# A helical minibinder against ImpC

The target was ImpC, a protein from Enterobacterales, and the sequence used may represent a single domain of it.

Target sequence: MLRINVCFDASKKVPAKIQQALRAEIEKEILSNYERGVVSVGKGSSAEVSISGVDDDEKKVIMQKLEDIWQSDSWLP

Starting binder: MLASVRRYVARLKKELPPASFRKVEGHFNKFLRQIAEAEKEAAEKGFTDEQLGRIENIIYLNFMASAYLIVHKAKQDAANN

The site on ImpC combined hydrophobic side chains, including Phe8, Ala47, Trp70 and Trp75, with the polar groups of Lys12, Glu67, Gln71 and Asp73. The starting binder covered it mainly with helix 3, while helix 1 reached Gln71 and Asp73. All structures and outcomes here reflect a computed view of the interface, not laboratory measurement.

## The face of helix 3

Relative to the starting design, Y60M+A65F+H72M was predicted to disfavor complex formation. Binder Tyr60 had lain against target Glu67 and Trp70 and hydrogen-bonded to Gln71, Ala65 had fitted against target Phe8 and Lys12, and His72 had met target Ile18 and Pro77. The mutant could not be placed reliably, so its contacts offered no explanation, and no single change could be blamed.

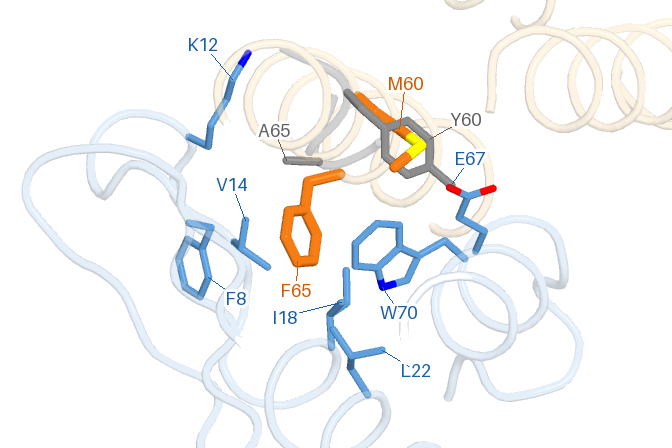
A65F and Y60M are shown with old side chains in gray, new ones in orange, and target residues, including Phe8, Lys12, Glu67 and Trp70, in blue. The close-ups each come from a single predicted structure, whose polar contacts are dashed; the text goes by what most predictions agree on, which may be fewer bonds.

Following S66G, the complex showed essentially unchanged predicted binding. Glycine gave up the hydrogen bond from Ser66 to target Lys12, and binder Lys30 came near that like charge. The serine's bond apparently contributed little, and the starting design was retained.

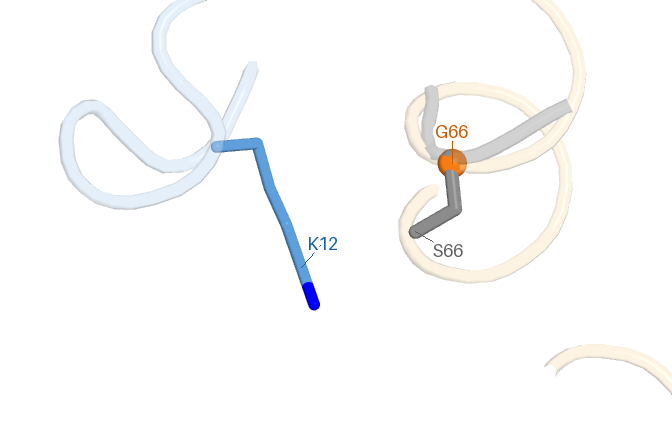
S66G is shown beside target Lys12.

The Y68T mutant was predicted to bind far better. Tyr68 had contacted target Phe8, Trp70, Trp75 and Leu76 and bonded to the Trp70 backbone. The smaller threonine hydrogen-bonded to Trp70 and rested against Trp75. Some packing was lost elsewhere, but binder Met1 and Ser4 reached target Glu67, and binder Asn57 reached target Met63. Removing the bulky ring may have let the helices settle more favorably. This became the best design so far.

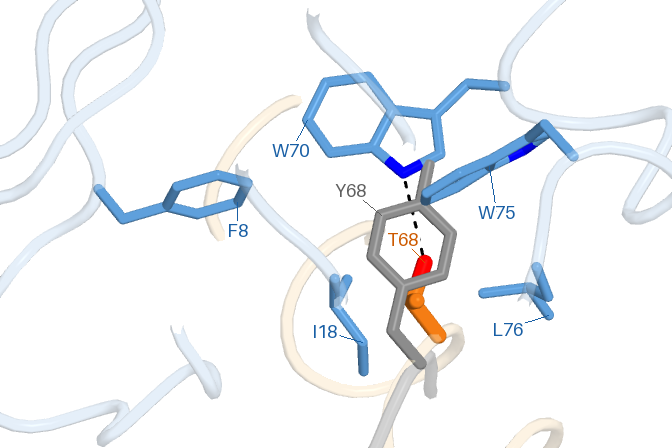
Y68T is shown among target Phe8, Trp70, Trp75 and Leu76.

Against that design, K75H seemed to leave modelled complex formation unaffected. Lys75, late in helix 3, now bonded to the backbone of target Asp73. Histidine replaced that bond with packing on the same residue, an apparently even exchange that was not kept.

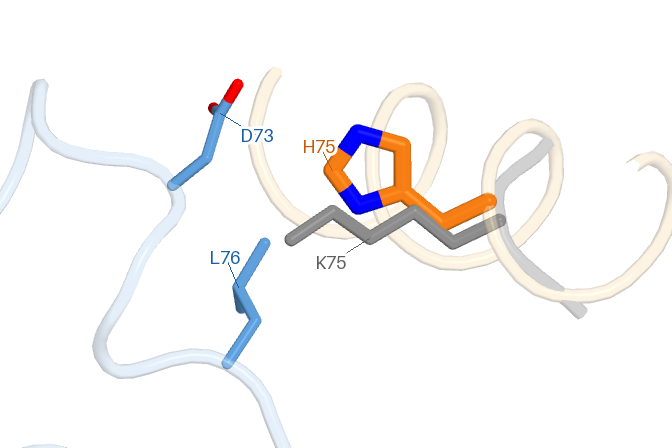
K75H is shown with target Asp73 and Leu76.

Following E37R+I58A+S66D, predicted binding improved. Binder position 37, in helix 2, had no lasting target contact before or after, and Ala58 touched target Ala47 as isoleucine had. Asp66 turned the hydrogen bond with target Lys12 into a salt bridge, while binder Asn57, Leu61 and Ala65 gained packing against target Val49, Val6 and Lys12, respectively. Charge pairing was a plausible cause, although it was not isolated. All three changes were carried forward.

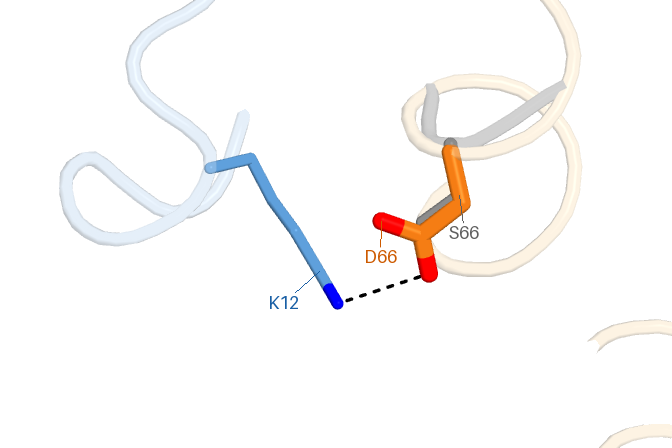
S66D is shown beside target Lys12.

## Around target Trp70 and Gln71

The Y8H mutant was expected to bind worse and was set aside. Like tyrosine, histidine at this helix 1 position lay against target Gln71, and it added a bond to that residue's backbone. However, binder Thr68 lost its hydrogen bond to target Trp70, suggesting that the local gain carried a cost elsewhere.

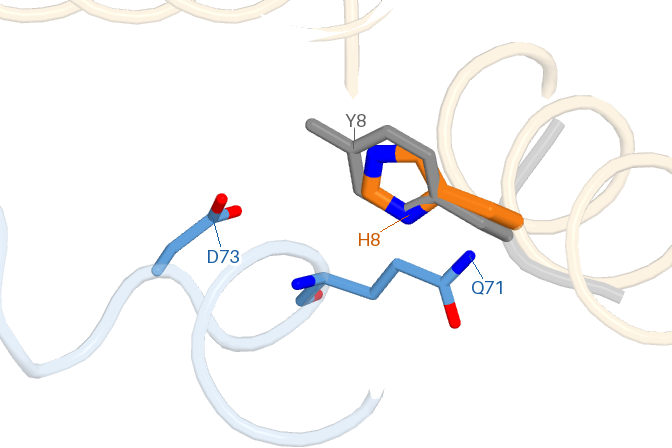
Y8H is shown with target Gln71 and Asp73.

Relative to the best design so far, M64L had little computed effect on complex formation. Met64, in helix 3, had spanned target Trp70 and Gln71, whereas leucine reached only Trp70. Binder Ser4 switched its hydrogen bond from target Glu67 to Gln71, and binder Tyr60 gained one to Glu67, perhaps compensating. Methionine stayed.

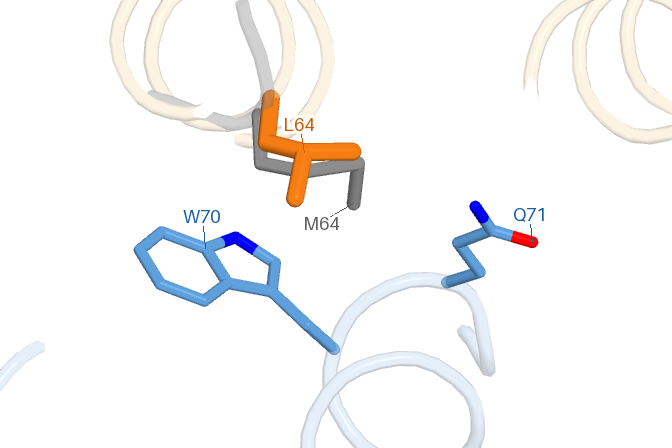
M64L is shown against target Trp70 and Gln71.

## Between target Lys12 and Trp70

Following N62W+D66I+K75R, predicted binding was severely impaired. Trp62 still touched target Lys12, and Arg75 preserved the bond to the target Asp73 backbone, but Ile66 only grazed Lys12 and could form no salt bridge. Binder Asn57, Ala58 and Ala65 also lost packing. Lost charge pairing and added bulk may both have mattered, and none of the changes was kept.

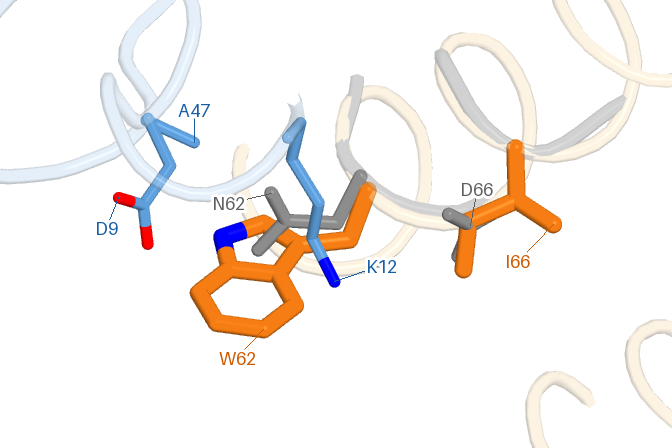
N62W and D66I are shown with target Asp9, Lys12 and Ala47.

The L61V mutant was predicted to bind better. Leu61, in helix 3, had contacted target Val6, Phe8, Ala47, Glu48, Val49 and Trp70, of which valine retained Phe8, Ala47 and Trp70. A compact hydrophobic group seemed to fit this surface more comfortably despite touching less of it. Val61 joined the best design so far.

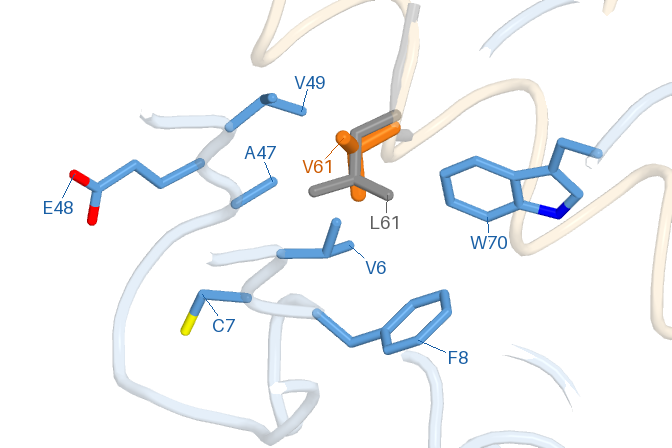
L61V is shown among target Val6, Phe8, Ala47, Val49 and Trp70.

Repeated in this new background, M64L was computed to disfavor complex formation strongly. Leucine again kept target Trp70 and lost Gln71, but now binder Tyr60 also parted from Trp70, and Val61 exchanged target Phe8 for Val49. Tolerance of leucine thus appeared to depend on the residue at position 61, about one helical turn away. Met64 was retained.

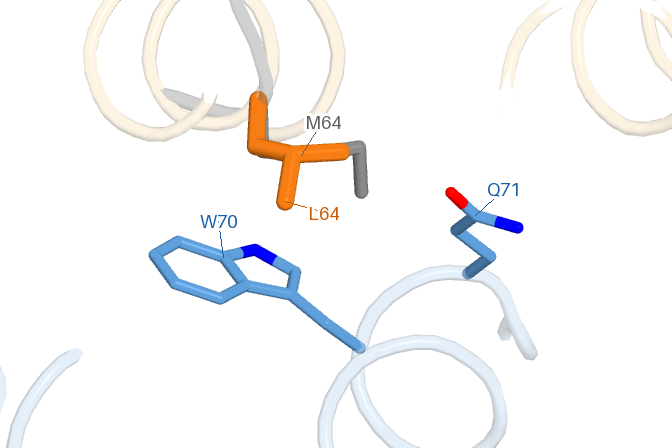
M64L is shown with target Trp70 and Gln71.

Following N57Q+A58K+V71I, all in helix 3, modelled binding weakened. Gln57 kept target Met63 but lost Val49, while Lys58 and Ile71 maintained the earlier contacts with target Ala47 and Leu76. Binder Tyr60 and Val61 lost their packing against target Trp70 and Phe8, respectively. Poorer coverage of these rings may explain the result, and the set was dropped.

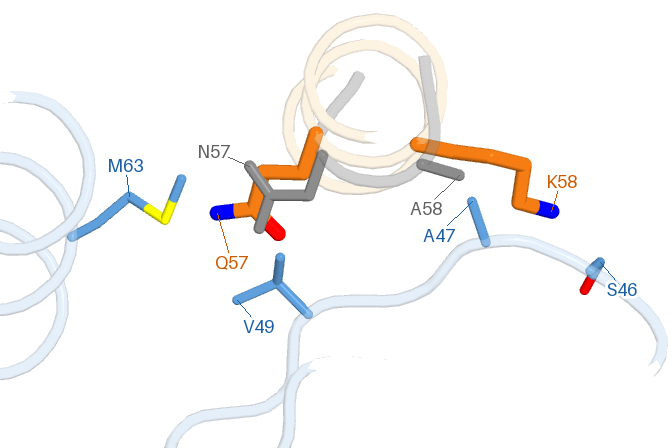
N57Q and A58K are shown with target Ala47, Val49 and Met63.

## Along the target helices

The M1F mutant was predicted to bind far worse and was not kept. The binder's terminal methionine had rested against target Glu67, which phenylalanine scarcely reached. A flexible chain may suit this polar surface better than a rigid ring, though that small difference hardly explained the size of the loss.

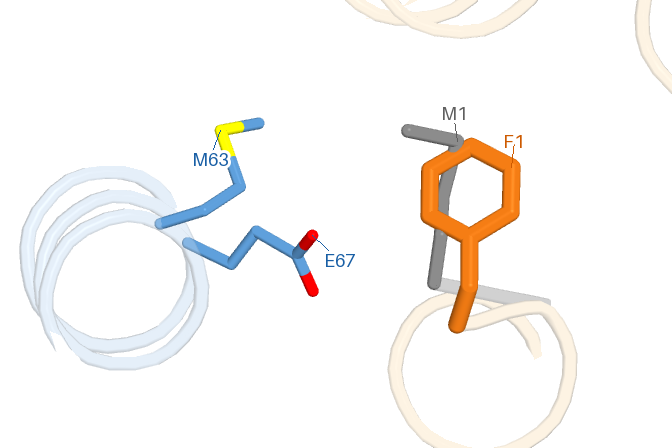
M1F is shown near target Met63 and Glu67.

Compared with the best design so far, D66E left predicted complex formation about the same. Glutamate preserved the packing and salt bridge with target Lys12, suggesting that charge mattered more than length. Asp66 remained.

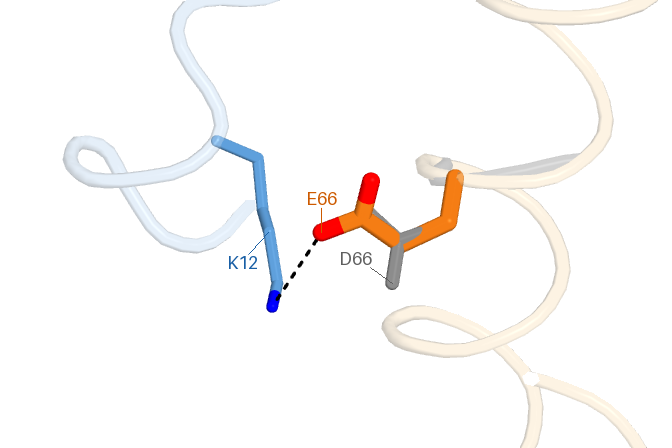
D66E is shown beside target Lys12.

Following M64N, computed binding fell sharply. Asparagine touched target Trp70 but not Gln71, and binder Asn57 lost target Met63. Polar asparagine and nonpolar leucine had both fared badly alongside Val61, which pointed to methionine's reach as the useful property. Methionine again stayed.

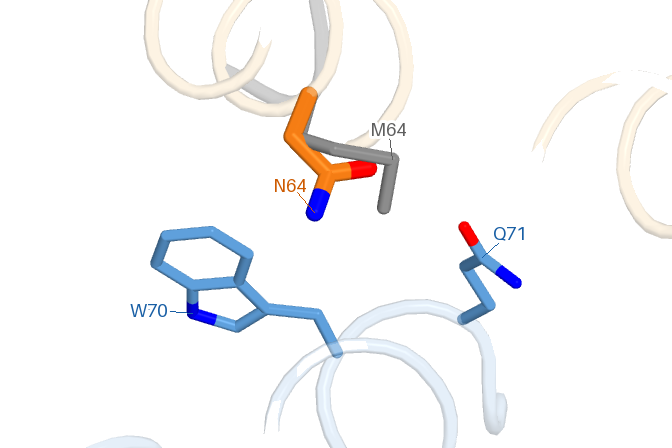
M64N is shown against target Trp70 and Gln71.

## The target's C-terminal loop

The H72Y mutant was expected to bind about as well and was not adopted. Tyrosine lay against target Ile18 and Pro77 just as histidine had, so either ring seemed adequate in this part of helix 3.

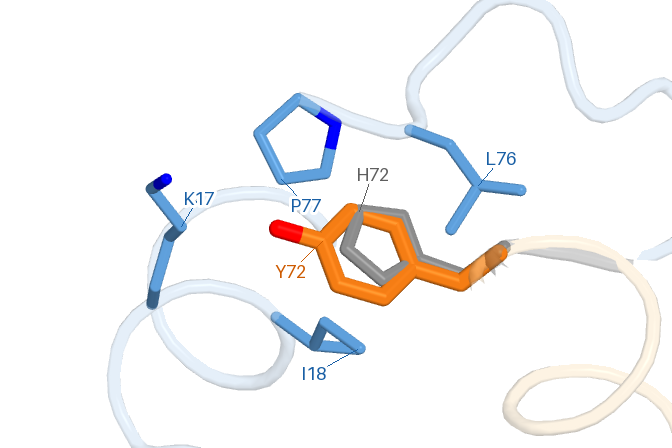
H72Y is shown with target Lys17, Ile18, Leu76 and Pro77.

Relative to the best design so far, K75V appeared neutral for modelled complex formation. Valine lost the bond to the target Asp73 backbone and made no persistent contact, while binder His72 gained a bond to the target Pro77 backbone. Lys75 was kept, although its bond again looked dispensable.

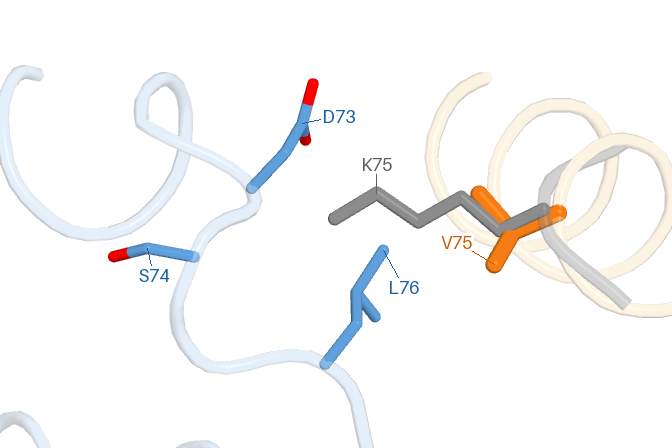
K75V is shown with target Asp73, Ser74 and Leu76.

## Helix 1 and a binder loop

Following S4Y, the complex showed poorer predicted binding. Ser4 had hydrogen-bonded to target Glu67. Tyrosine instead leaned on target Gln64 and Glu67, and its backbone bonded to Gln71. The added packing apparently did not make up for losing a small, well-placed hydroxyl, and serine was retained.

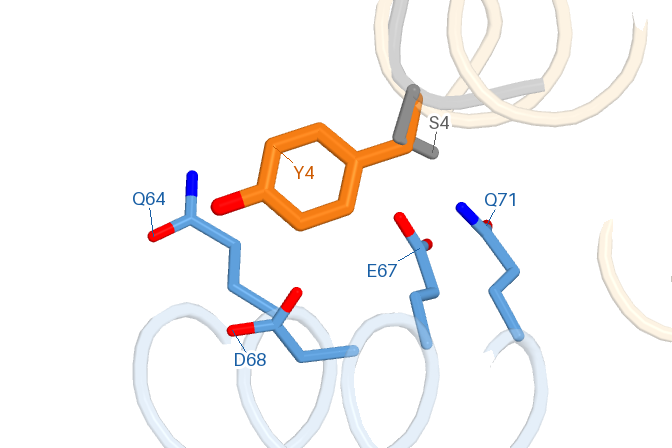
S4Y is shown with target Gln64, Glu67 and Gln71.

The F47L mutant was predicted to bind about equally well and was not carried forward. Neither side chain at this binder loop position made sustained contact with ImpC, consistent with the neutral result.

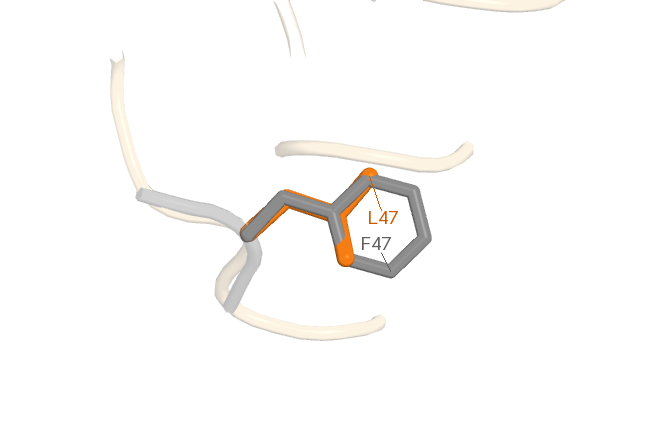
F47L is shown with no target residue near enough to be drawn.

Against the best design so far, Y8T was computed to disfavor complex formation. Tyr8 had lain against target Gln71 and bonded to Asp73, whereas threonine only brushed Gln71. Binder Tyr60 and Met64 also lost their contacts with Gln71, and Ser4 its bond to target Glu67. As histidine had also fared worse, tyrosine's combination of ring and distal hydroxyl seemed important, and it was kept.

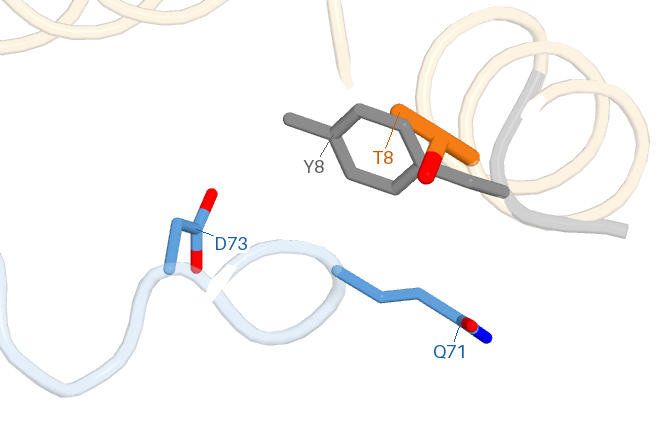
Y8T is shown with target Gln71 and Asp73.

## The assembled interface

The best design overall carried E37R+I58A+L61V+S66D+Y68T. Its interface was modelled with confidence, and it was predicted to bind far better than the starting design.

Final binder: MLASVRRYVARLKKELPPASFRKVEGHFNKFLRQIARAEKEAAEKGFTDEQLGRIENAIYVNFMADATLIVHKAKQDAANN

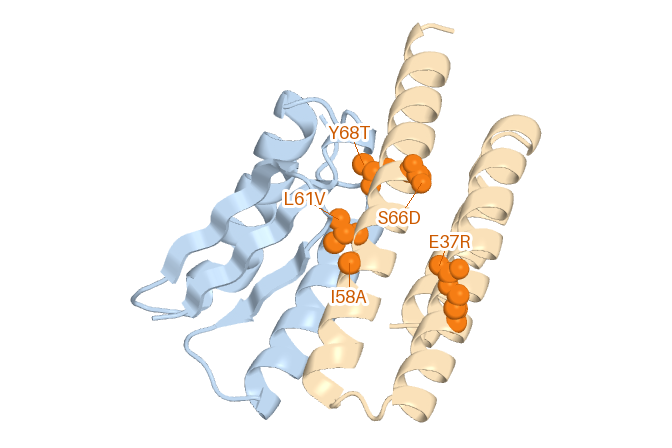
The final complex is shown with the target in pale blue, the binder in pale orange, and side chains that differ from the start as orange spheres.

On binder helix 3, the predictions favored compact residues facing the target's aromatic surface: valine over leucine at 61, against Phe8 and Trp70, and threonine over tyrosine at 68, against Trp70 and Trp75. Between them they favored the long, flexible Met64, spanning target Trp70 and Gln71. Either acidic residue at binder position 66 paired with target Lys12, although the benefit of that charge was never isolated. At the binder's N-terminal end, they favored Met1 and a small hydrogen-bonding Ser4 at target Glu67, with Tyr8 reaching target Gln71 and Asp73.

Binder positions 47, 72 and 75 tolerated the single changes tried. The predictions argued against aromatic bulk at 1 or 4, a smaller residue at 8, and a shorter side chain at 64 once valine occupied 61.